# Designing a minibinder for Arabidopsis BOLA1, mutation by mutation

The target, chloroplastic protein BOLA1 from Arabidopsis thaliana: AMSSVEKTGSDSGAIENRASRMREKLQKELEPVELVIEDVSYQHAGHAGMKGRTDDETHFNVKIVSKGFEGMNLVKRHRLVYHLLREELDTGLHALSIVSKTPSESPSKD

The starting minibinder, 64 residues long: MWKLRFEFSDGDVFIFMSHDREALYNRKRRFAKSFKEMKEEEDEDMSLRVIIYKDGNIVFVEDN

Predicted structure:
Amino acid sequence: AMSSVEKTGSDSGAIENRASRMREKLQKELEPVELVIEDVSYQHAGHAGMKGRTDDETHFNVKIVSKGFEGMNLVKRHRLVYHLLREELDTGLHALSIVSKTPSESPSKD
Amino acid sequence: MWKLRFEFSDGDVFIFMSHDREALYNRKRRFAKSFKEMKEEEDEDMSLRVIIYKDGNIVFVEDN
Repeated sequence: AMSSVEKTGSDSGAIENRASRMREKLQKELEPVELVIEDVSYQHAGHAGMKGRTDDETHFNVKIVSKGFEGMNLVKRHRLVYHLLREELDTGLHALSIVSKTPSESPSKD
Repeated sequence: MWKLRFEFSDGDVFIFMSHDREALYNRKRRFAKSFKEMKEEEDEDMSLRVIIYKDGNIVFVEDN
């Protein structure tokens, strides 16, 4: 594999916000072949005086393509993802739109 | 703003929000269908309450 060494010396910043914590947890537990996390809260935070991590990061779109969902129907997949993100849901994550697919369910990459 | 709330009898709550009514109702239909299938396959003693809000007002409630 080509050496594409990232700047690994500054990983401490990856845990500072909710999106980074979610990404780390989902990658570790589901080893997805595709993981997209979009913070869509910014539109809600708008022009408010307290633009903060505590008031932001309340709405996310998450797409997960993982073999870990094989054999699971939609309800089980949702319960698993919510369980993995329970701490975030308890501390401010307000809305989570999940697309959960196995690789065979994912449309052609082309 | 549409809000879709799923309340499981064991206390789990899932929330989905969208300005797109069609997307929200499609999510409701697919989720409810999957729940019914799971319940029948596993003979679970679990129920699901589905609530839809429009601009903070309840416009639909269904127990499964």

The site centres on a target helix carrying Leu74, Val75, Lys76, His78, Arg79 and Tyr82, and a target strand running from Ala95 to Ile98. The binder meets it mainly with its second strand and first helix. All structures and binding effects here are computed predictions, not laboratory measurements.

Each design is made from, and compared with, the best one so far, called the working design.

## Ile15 to Val and Met17 to Ala

Q: How do Ile15 to Val and Met17 to Ala affect the bound state?

A: Its predicted stability is about the same, so neither is kept. On the binder's second strand, Val15 trades a backbone hydrogen bond to target Tyr82 for one to Leu96 and rests against Ala95. Binder position 17 only grazes the target with either side chain.

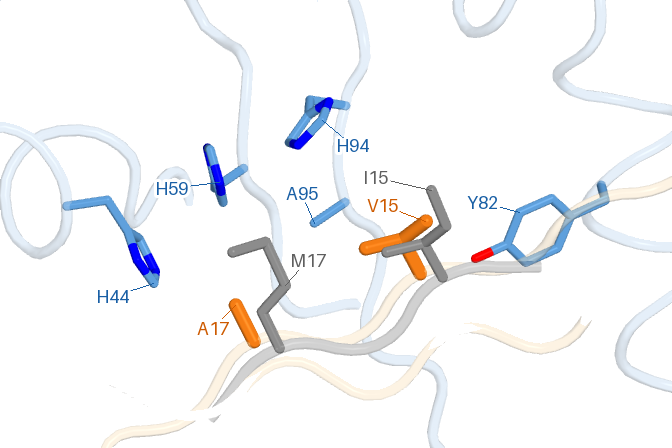
Ile15 to Val and Met17 to Ala, with old side chains gray, new ones orange, and target His44, His59, Tyr82 and Ala95 blue. In every panel, a dashed line is a polar contact in that particular model; the text counts only contacts that most of the models share.

## Phe8 to Trp

Q: If the working design acquires Phe8 to Trp, which way does binding move?

A: Probably nowhere: predicted binding stays flat, and Phe8 stays. From the binder's first strand, the larger ring still touches target Val75 and also reaches Arg79. Binder Met46 loses its contact with that arginine, so gains and losses may cancel.

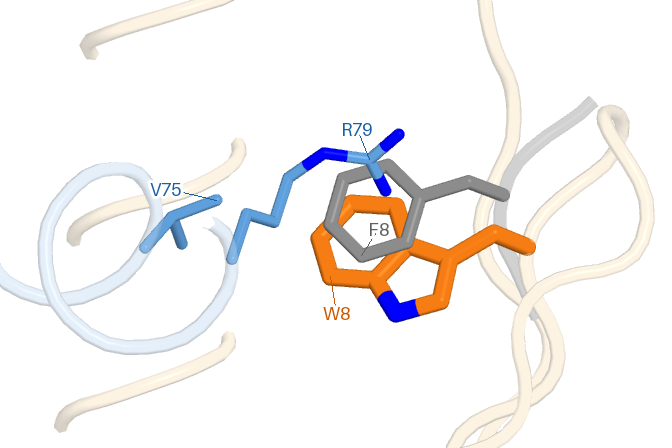
Phe8 to Trp, with target Val75 and Arg79.

## Ile15 to Gly

Q: How would Ile15 to Gly change the interaction with the target?

A: The prediction is that it probably weakens it, so Ile15 remains. The backbone hydrogen bond to target Tyr82 survives, and the contacts offer no clear explanation. Glycine's flexibility may make the binder's strand less stable.

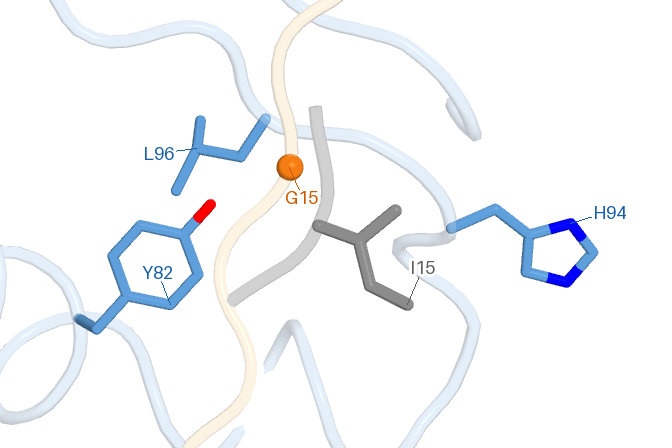
Ile15 to Gly, with target Tyr82, His94 and Leu96.

## Phe8 to Tyr

Q: Is Phe8 to Tyr a gain-of-affinity mutation?

A: No, predicted affinity falls, and the mutation is dropped. Binder Phe8 lies against target Val75, whereas the tyrosine design cannot be placed reliably. Since the bulkier tryptophan is tolerated, a polar hydroxyl near this hydrophobic contact is a likelier problem than size alone.

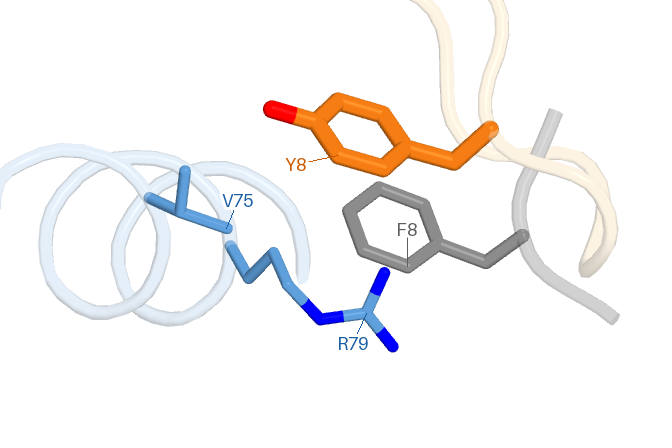
Phe8 to Tyr, with target Val75 and Arg79.

## Glu42 to Asp

Q: Is the Glu42 to Asp design going to bind worse?

A: No, it is expected to bind about equally, and Glu42 stays. Either acid, on the binder's first helix, forms a salt bridge with target Lys76. Contacts shift elsewhere, but this charge pair seems to tolerate a shorter side chain.

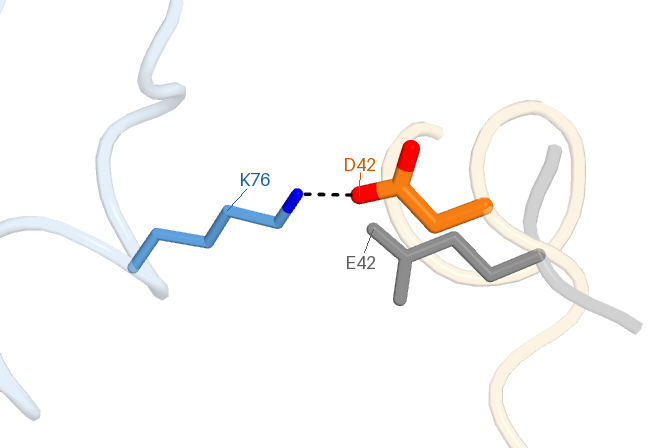
Glu42 to Asp, with target Lys76.

## Phe14 to Gln and Phe31 to Met

Q: Do Phe14 to Gln and Phe31 to Met make this a weaker binder?

A: Yes, it is predicted to be weaker, and the pair is set aside. Beforehand, Phe14 on the binder's second strand covers target His78, Arg79 and Tyr82, while Phe31 on its first helix covers target Leu74, Val75 and His78. Afterwards, no dependable binding arrangement emerges. Lost hydrophobic packing is plausible, but this design cannot separate the two mutations.

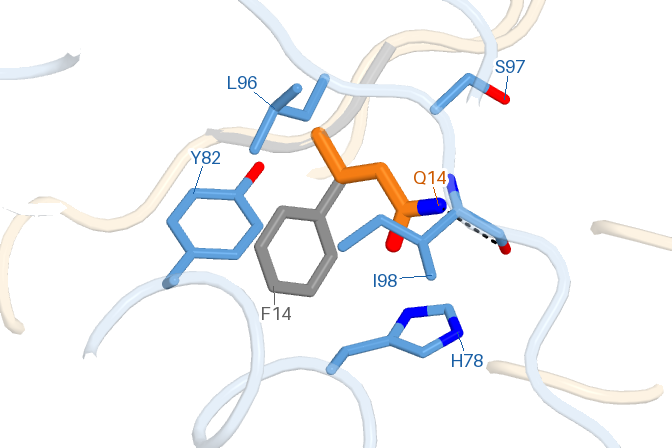
Phe14 to Gln, with the old binder laid onto the new pose, and target His78, Tyr82, Leu96, Ser97 and Ile98.

## Asp12 to Met and Phe16 to Tyr

Q: What do Asp12 to Met and Phe16 to Tyr do to the bound state?

A: They slightly stabilise the modelled complex, and both enter the working design. On the binder's second strand, Asp12's salt bridges with target Arg79 and Arg86 give way to methionine packing against Arg79 and Tyr82. Binder Tyr16 touches target Ser97, as the phenylalanine does. Arginine's carbon stem and tyrosine's ring may suit a nonpolar partner, though either mutation could supply the gain.

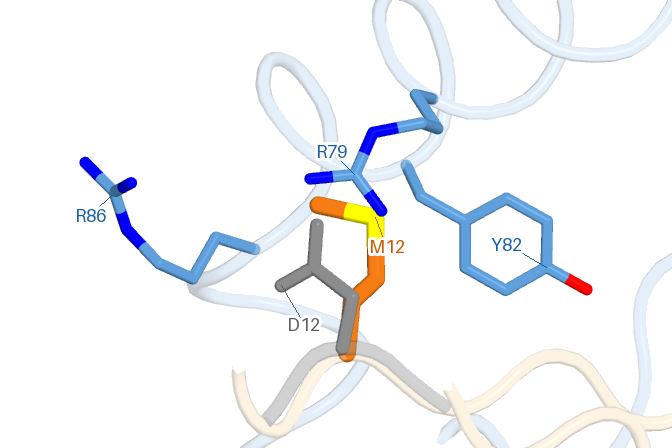
Asp12 to Met, with target Arg79, Tyr82 and Arg86.

## Phe31 to Met

Q: If the working design takes Phe31 to Met alone, which way does binding move?

A: Upward, by prediction, and Met31 is carried forward. It touches the same target residues, Leu74, Val75 and His78, while binder Ser34 gains a hydrogen bond to the backbone of target Val75. A flexible side chain may let the helices settle together better. This also makes Phe14 to Gln the likelier cause of the earlier pair's loss.

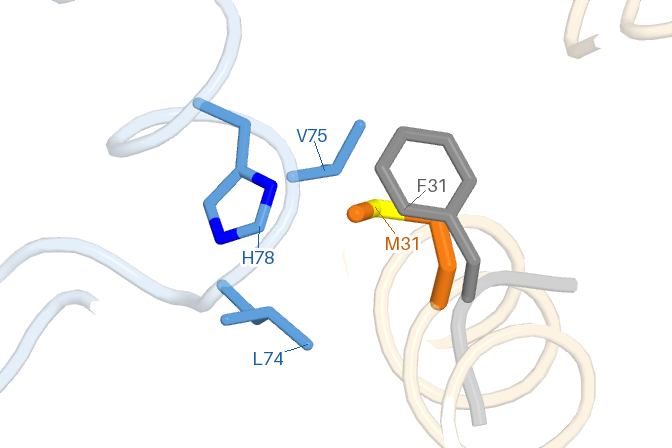
Phe31 to Met, with target Leu74, Val75 and His78.

## Met12 to Trp

Q: How would Met12 to Trp change the interaction?

A: It is predicted to weaken it greatly, so Met12 stays. The methionine lies along target Arg79, but with tryptophan the binder's placement becomes uncertain. A broad, rigid ring may not fit where a slender chain does.

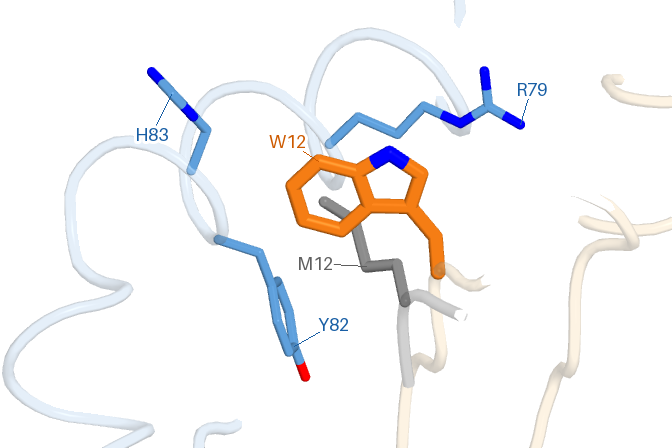
Met12 to Trp, with target Arg79, Tyr82 and His83.

## Met17 to Ala and Arg30 to Gln

Q: Do Met17 to Ala and Arg30 to Gln bring a gain in affinity?

A: No, computed affinity is essentially unchanged, and the pair is not adopted. Binder position 17 exchanges packing against target His44 and Ala95 for a backbone hydrogen bond to Ser97, perhaps an even trade. Position 30, on the binder's first helix, only brushes target Leu74 either way.

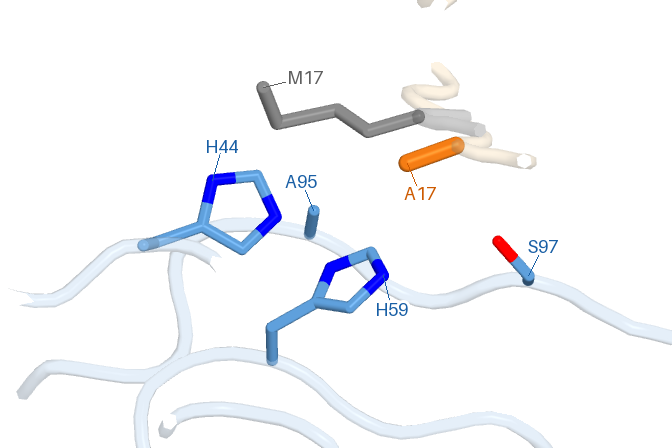
Met17 to Ala, with target His44, His59, Ala95 and Ser97.

## Ser34 to Ala

Q: Will the Ser34 to Ala design bind the target worse?

A: No, it is predicted to bind slightly better and becomes the working design. On the binder's first helix, Ser34 hydrogen-bonds to target Asn73 and the backbone of Leu74 and Val75. Alanine keeps only its own backbone's bond to target Asn73, so the contacts do not explain the gain. Alanine's preference for helices might contribute.

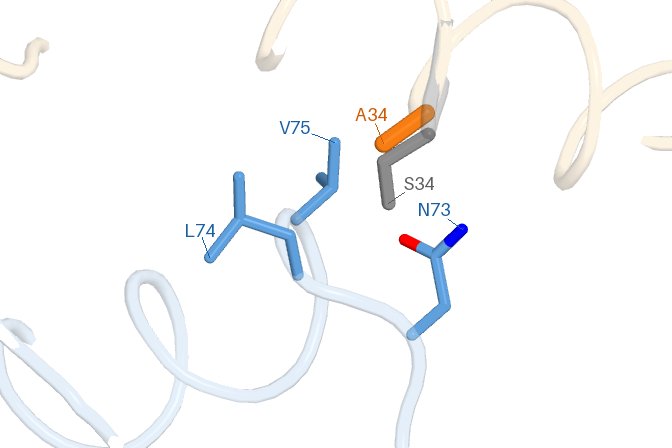
Ser34 to Ala, with target Asn73, Leu74 and Val75.

## Met12 to Asp

Q: Does Met12 to Asp make this a weaker binder?

A: Yes, predicted binding is weaker, and Met12 is retained. Aspartate restores the salt bridge with target Arg79 but gives up packing against Arg79 and Tyr82. Binder Ile15 also loses its backbone bond to target Leu96, and binder Tyr16 its contact with target Ser97. With position 12 now isolated, flexible packing appears more useful here than charge pairing.

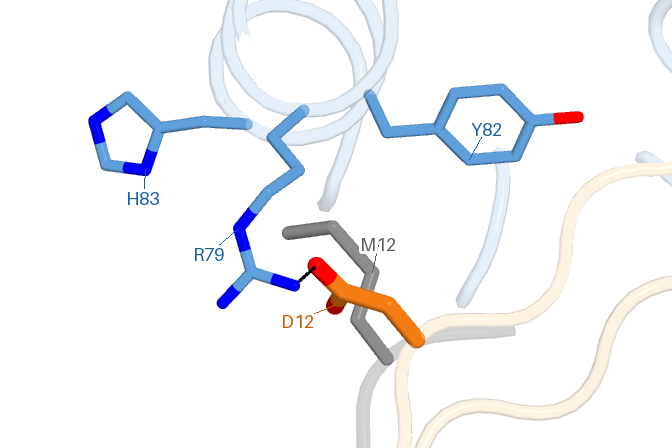
Met12 to Asp, with target Arg79, Tyr82 and His83.

## Val13 to Ile and Tyr16 to Asn

Q: What is the impact of Val13 to Ile and Tyr16 to Asn on the bound state?

A: Its computed stability hardly changes, and neither is kept. On the binder's second strand, position 13 stays marginal, while Asn16 replaces ring packing against target Ser97 with a hydrogen bond. Binder Phe14 shifts from target Arg79 to Leu96 and Ile98, and binder Asp10 loses its salt bridge with that arginine. These exchanges apparently balance.

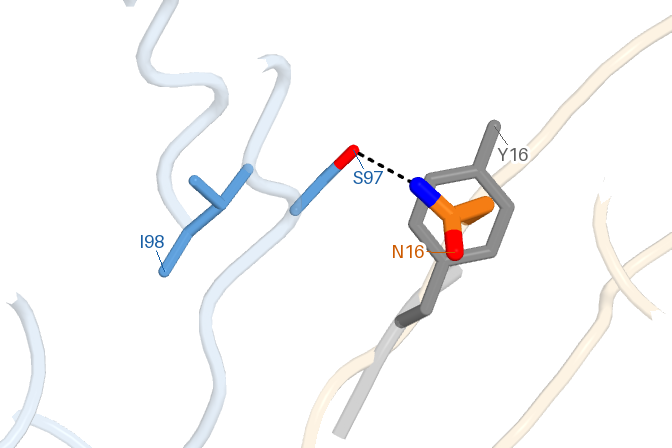
Tyr16 to Asn, with target Ser97 and Ile98.

## Phe14 to Leu and Ile15 to Val

Q: With Phe14 to Leu and Ile15 to Val, where does binding go?

A: It is expected to stay level, so the working design stands. Binder Leu14 still meets target His78 and Tyr82, swapping Arg79 for Ile98. Binder Val15 loses the bond to target Tyr82 but preserves Ala95 packing and backbone pairing with Leu96. Somewhat smaller hydrophobic side chains seem adequate here.

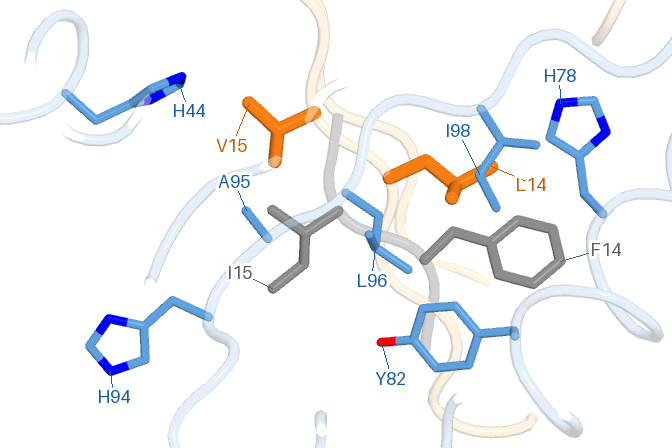
Phe14 to Leu and Ile15 to Val, with target His78, Tyr82, Ala95, Leu96 and Ile98.

## Met17 to Ala and Ala34 to Ser

Q: How would Met17 to Ala and Ala34 to Ser change the interaction?

A: They are predicted to strengthen it slightly, and both are kept. Binder Ala17 only skims target His44, His59, Ala95 and Ser97, which methionine contacts more firmly. Binder Ser34 regains hydrogen bonds to the backbone of target Leu74 and Val75. Elsewhere, binder Lys3 and His19 gain hydrogen bonds to target His94 and the Gln43 backbone, respectively. Earlier designs show no benefit from either residue, so the effect may depend on context.

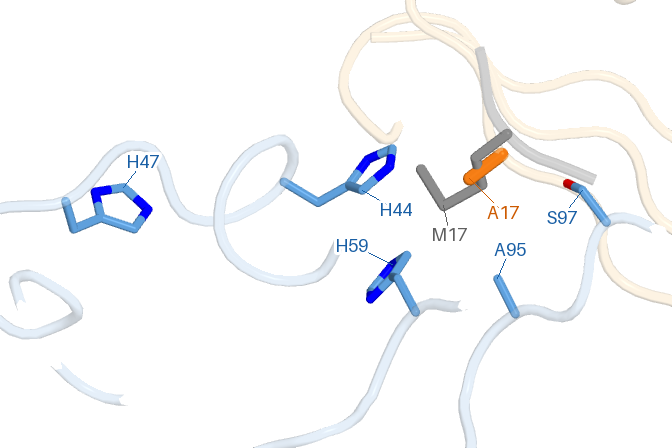
Met17 to Ala, with target His44, His47, His59, Ala95 and Ser97.

## His19 to Pro and Val61 to Thr

Q: Do His19 to Pro and Val61 to Thr raise affinity?

A: No, predicted affinity probably drops, and neither is adopted. In a binder loop, His19 rests against target Gln43 and hydrogen-bonds to its backbone, whereas proline cannot donate that bond and scarcely makes contact. Position 61, on the binder's fourth strand, has no consistent target contact either way. The lost bond is a plausible cause, though an indirect effect of threonine remains possible.

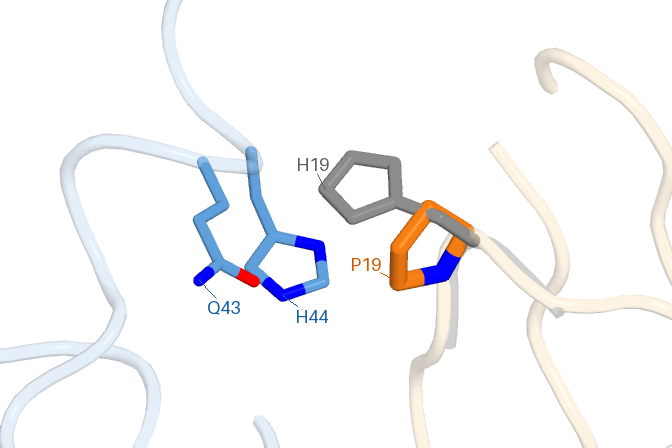
His19 to Pro, with target Gln43 and His44.

## What BOLA1 wants from a binder

The best design overall: MWKLRFEFSDGMVFIYASHDREALYNRKRRMAKSFKEMKEEEDEDMSLRVIIYKDGNIVFVEDN

It differs from the start by Asp12 to Met, Phe16 to Tyr, Met17 to Ala and Phe31 to Met. Its predicted binding is far better than the starting design's, with moderate confidence in the modelled interface.

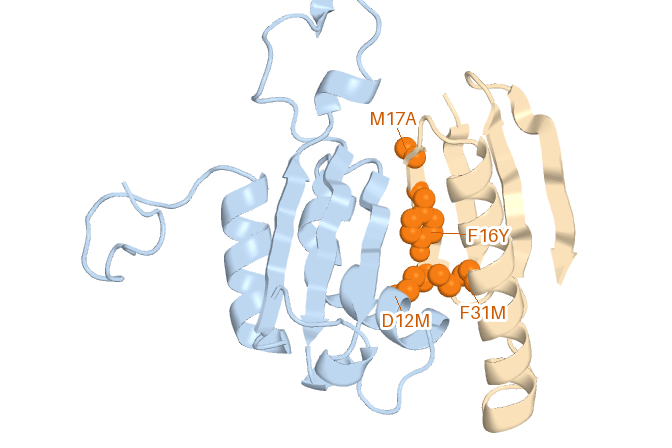
The whole final complex, with the target pale blue, the binder pale orange, and side chains that differ from the start as orange spheres.

The predictions favor hydrophobic cover for the target helix. Methionine is preferred to aspartate at binder position 12, beside target Arg79, and to phenylalanine at binder position 31, against target Leu74, Val75 and His78. Binder position 8 accepts Phe or Trp, and position 14 suits Phe or, alongside Val15, Leu. At binder position 15, Ile or Val supports backbone pairing with target Leu96.

Around this core, the favored design has acids at binder positions 10 and 42 facing target Arg79 and Lys76, and binder His19 bonding to target Gln43. Binder positions 16, 17 and 34 look more permissive, accepting Tyr or Asn, Met or Ala, and Ser or Ala, respectively, in the combinations tried.

The predictions disfavor tryptophan at binder position 12 most strongly, followed by aspartate there and tyrosine at 8. Glycine at 15 is probably best avoided, as are glutamine at 14 and proline at 19, although those last two appear only in paired mutations.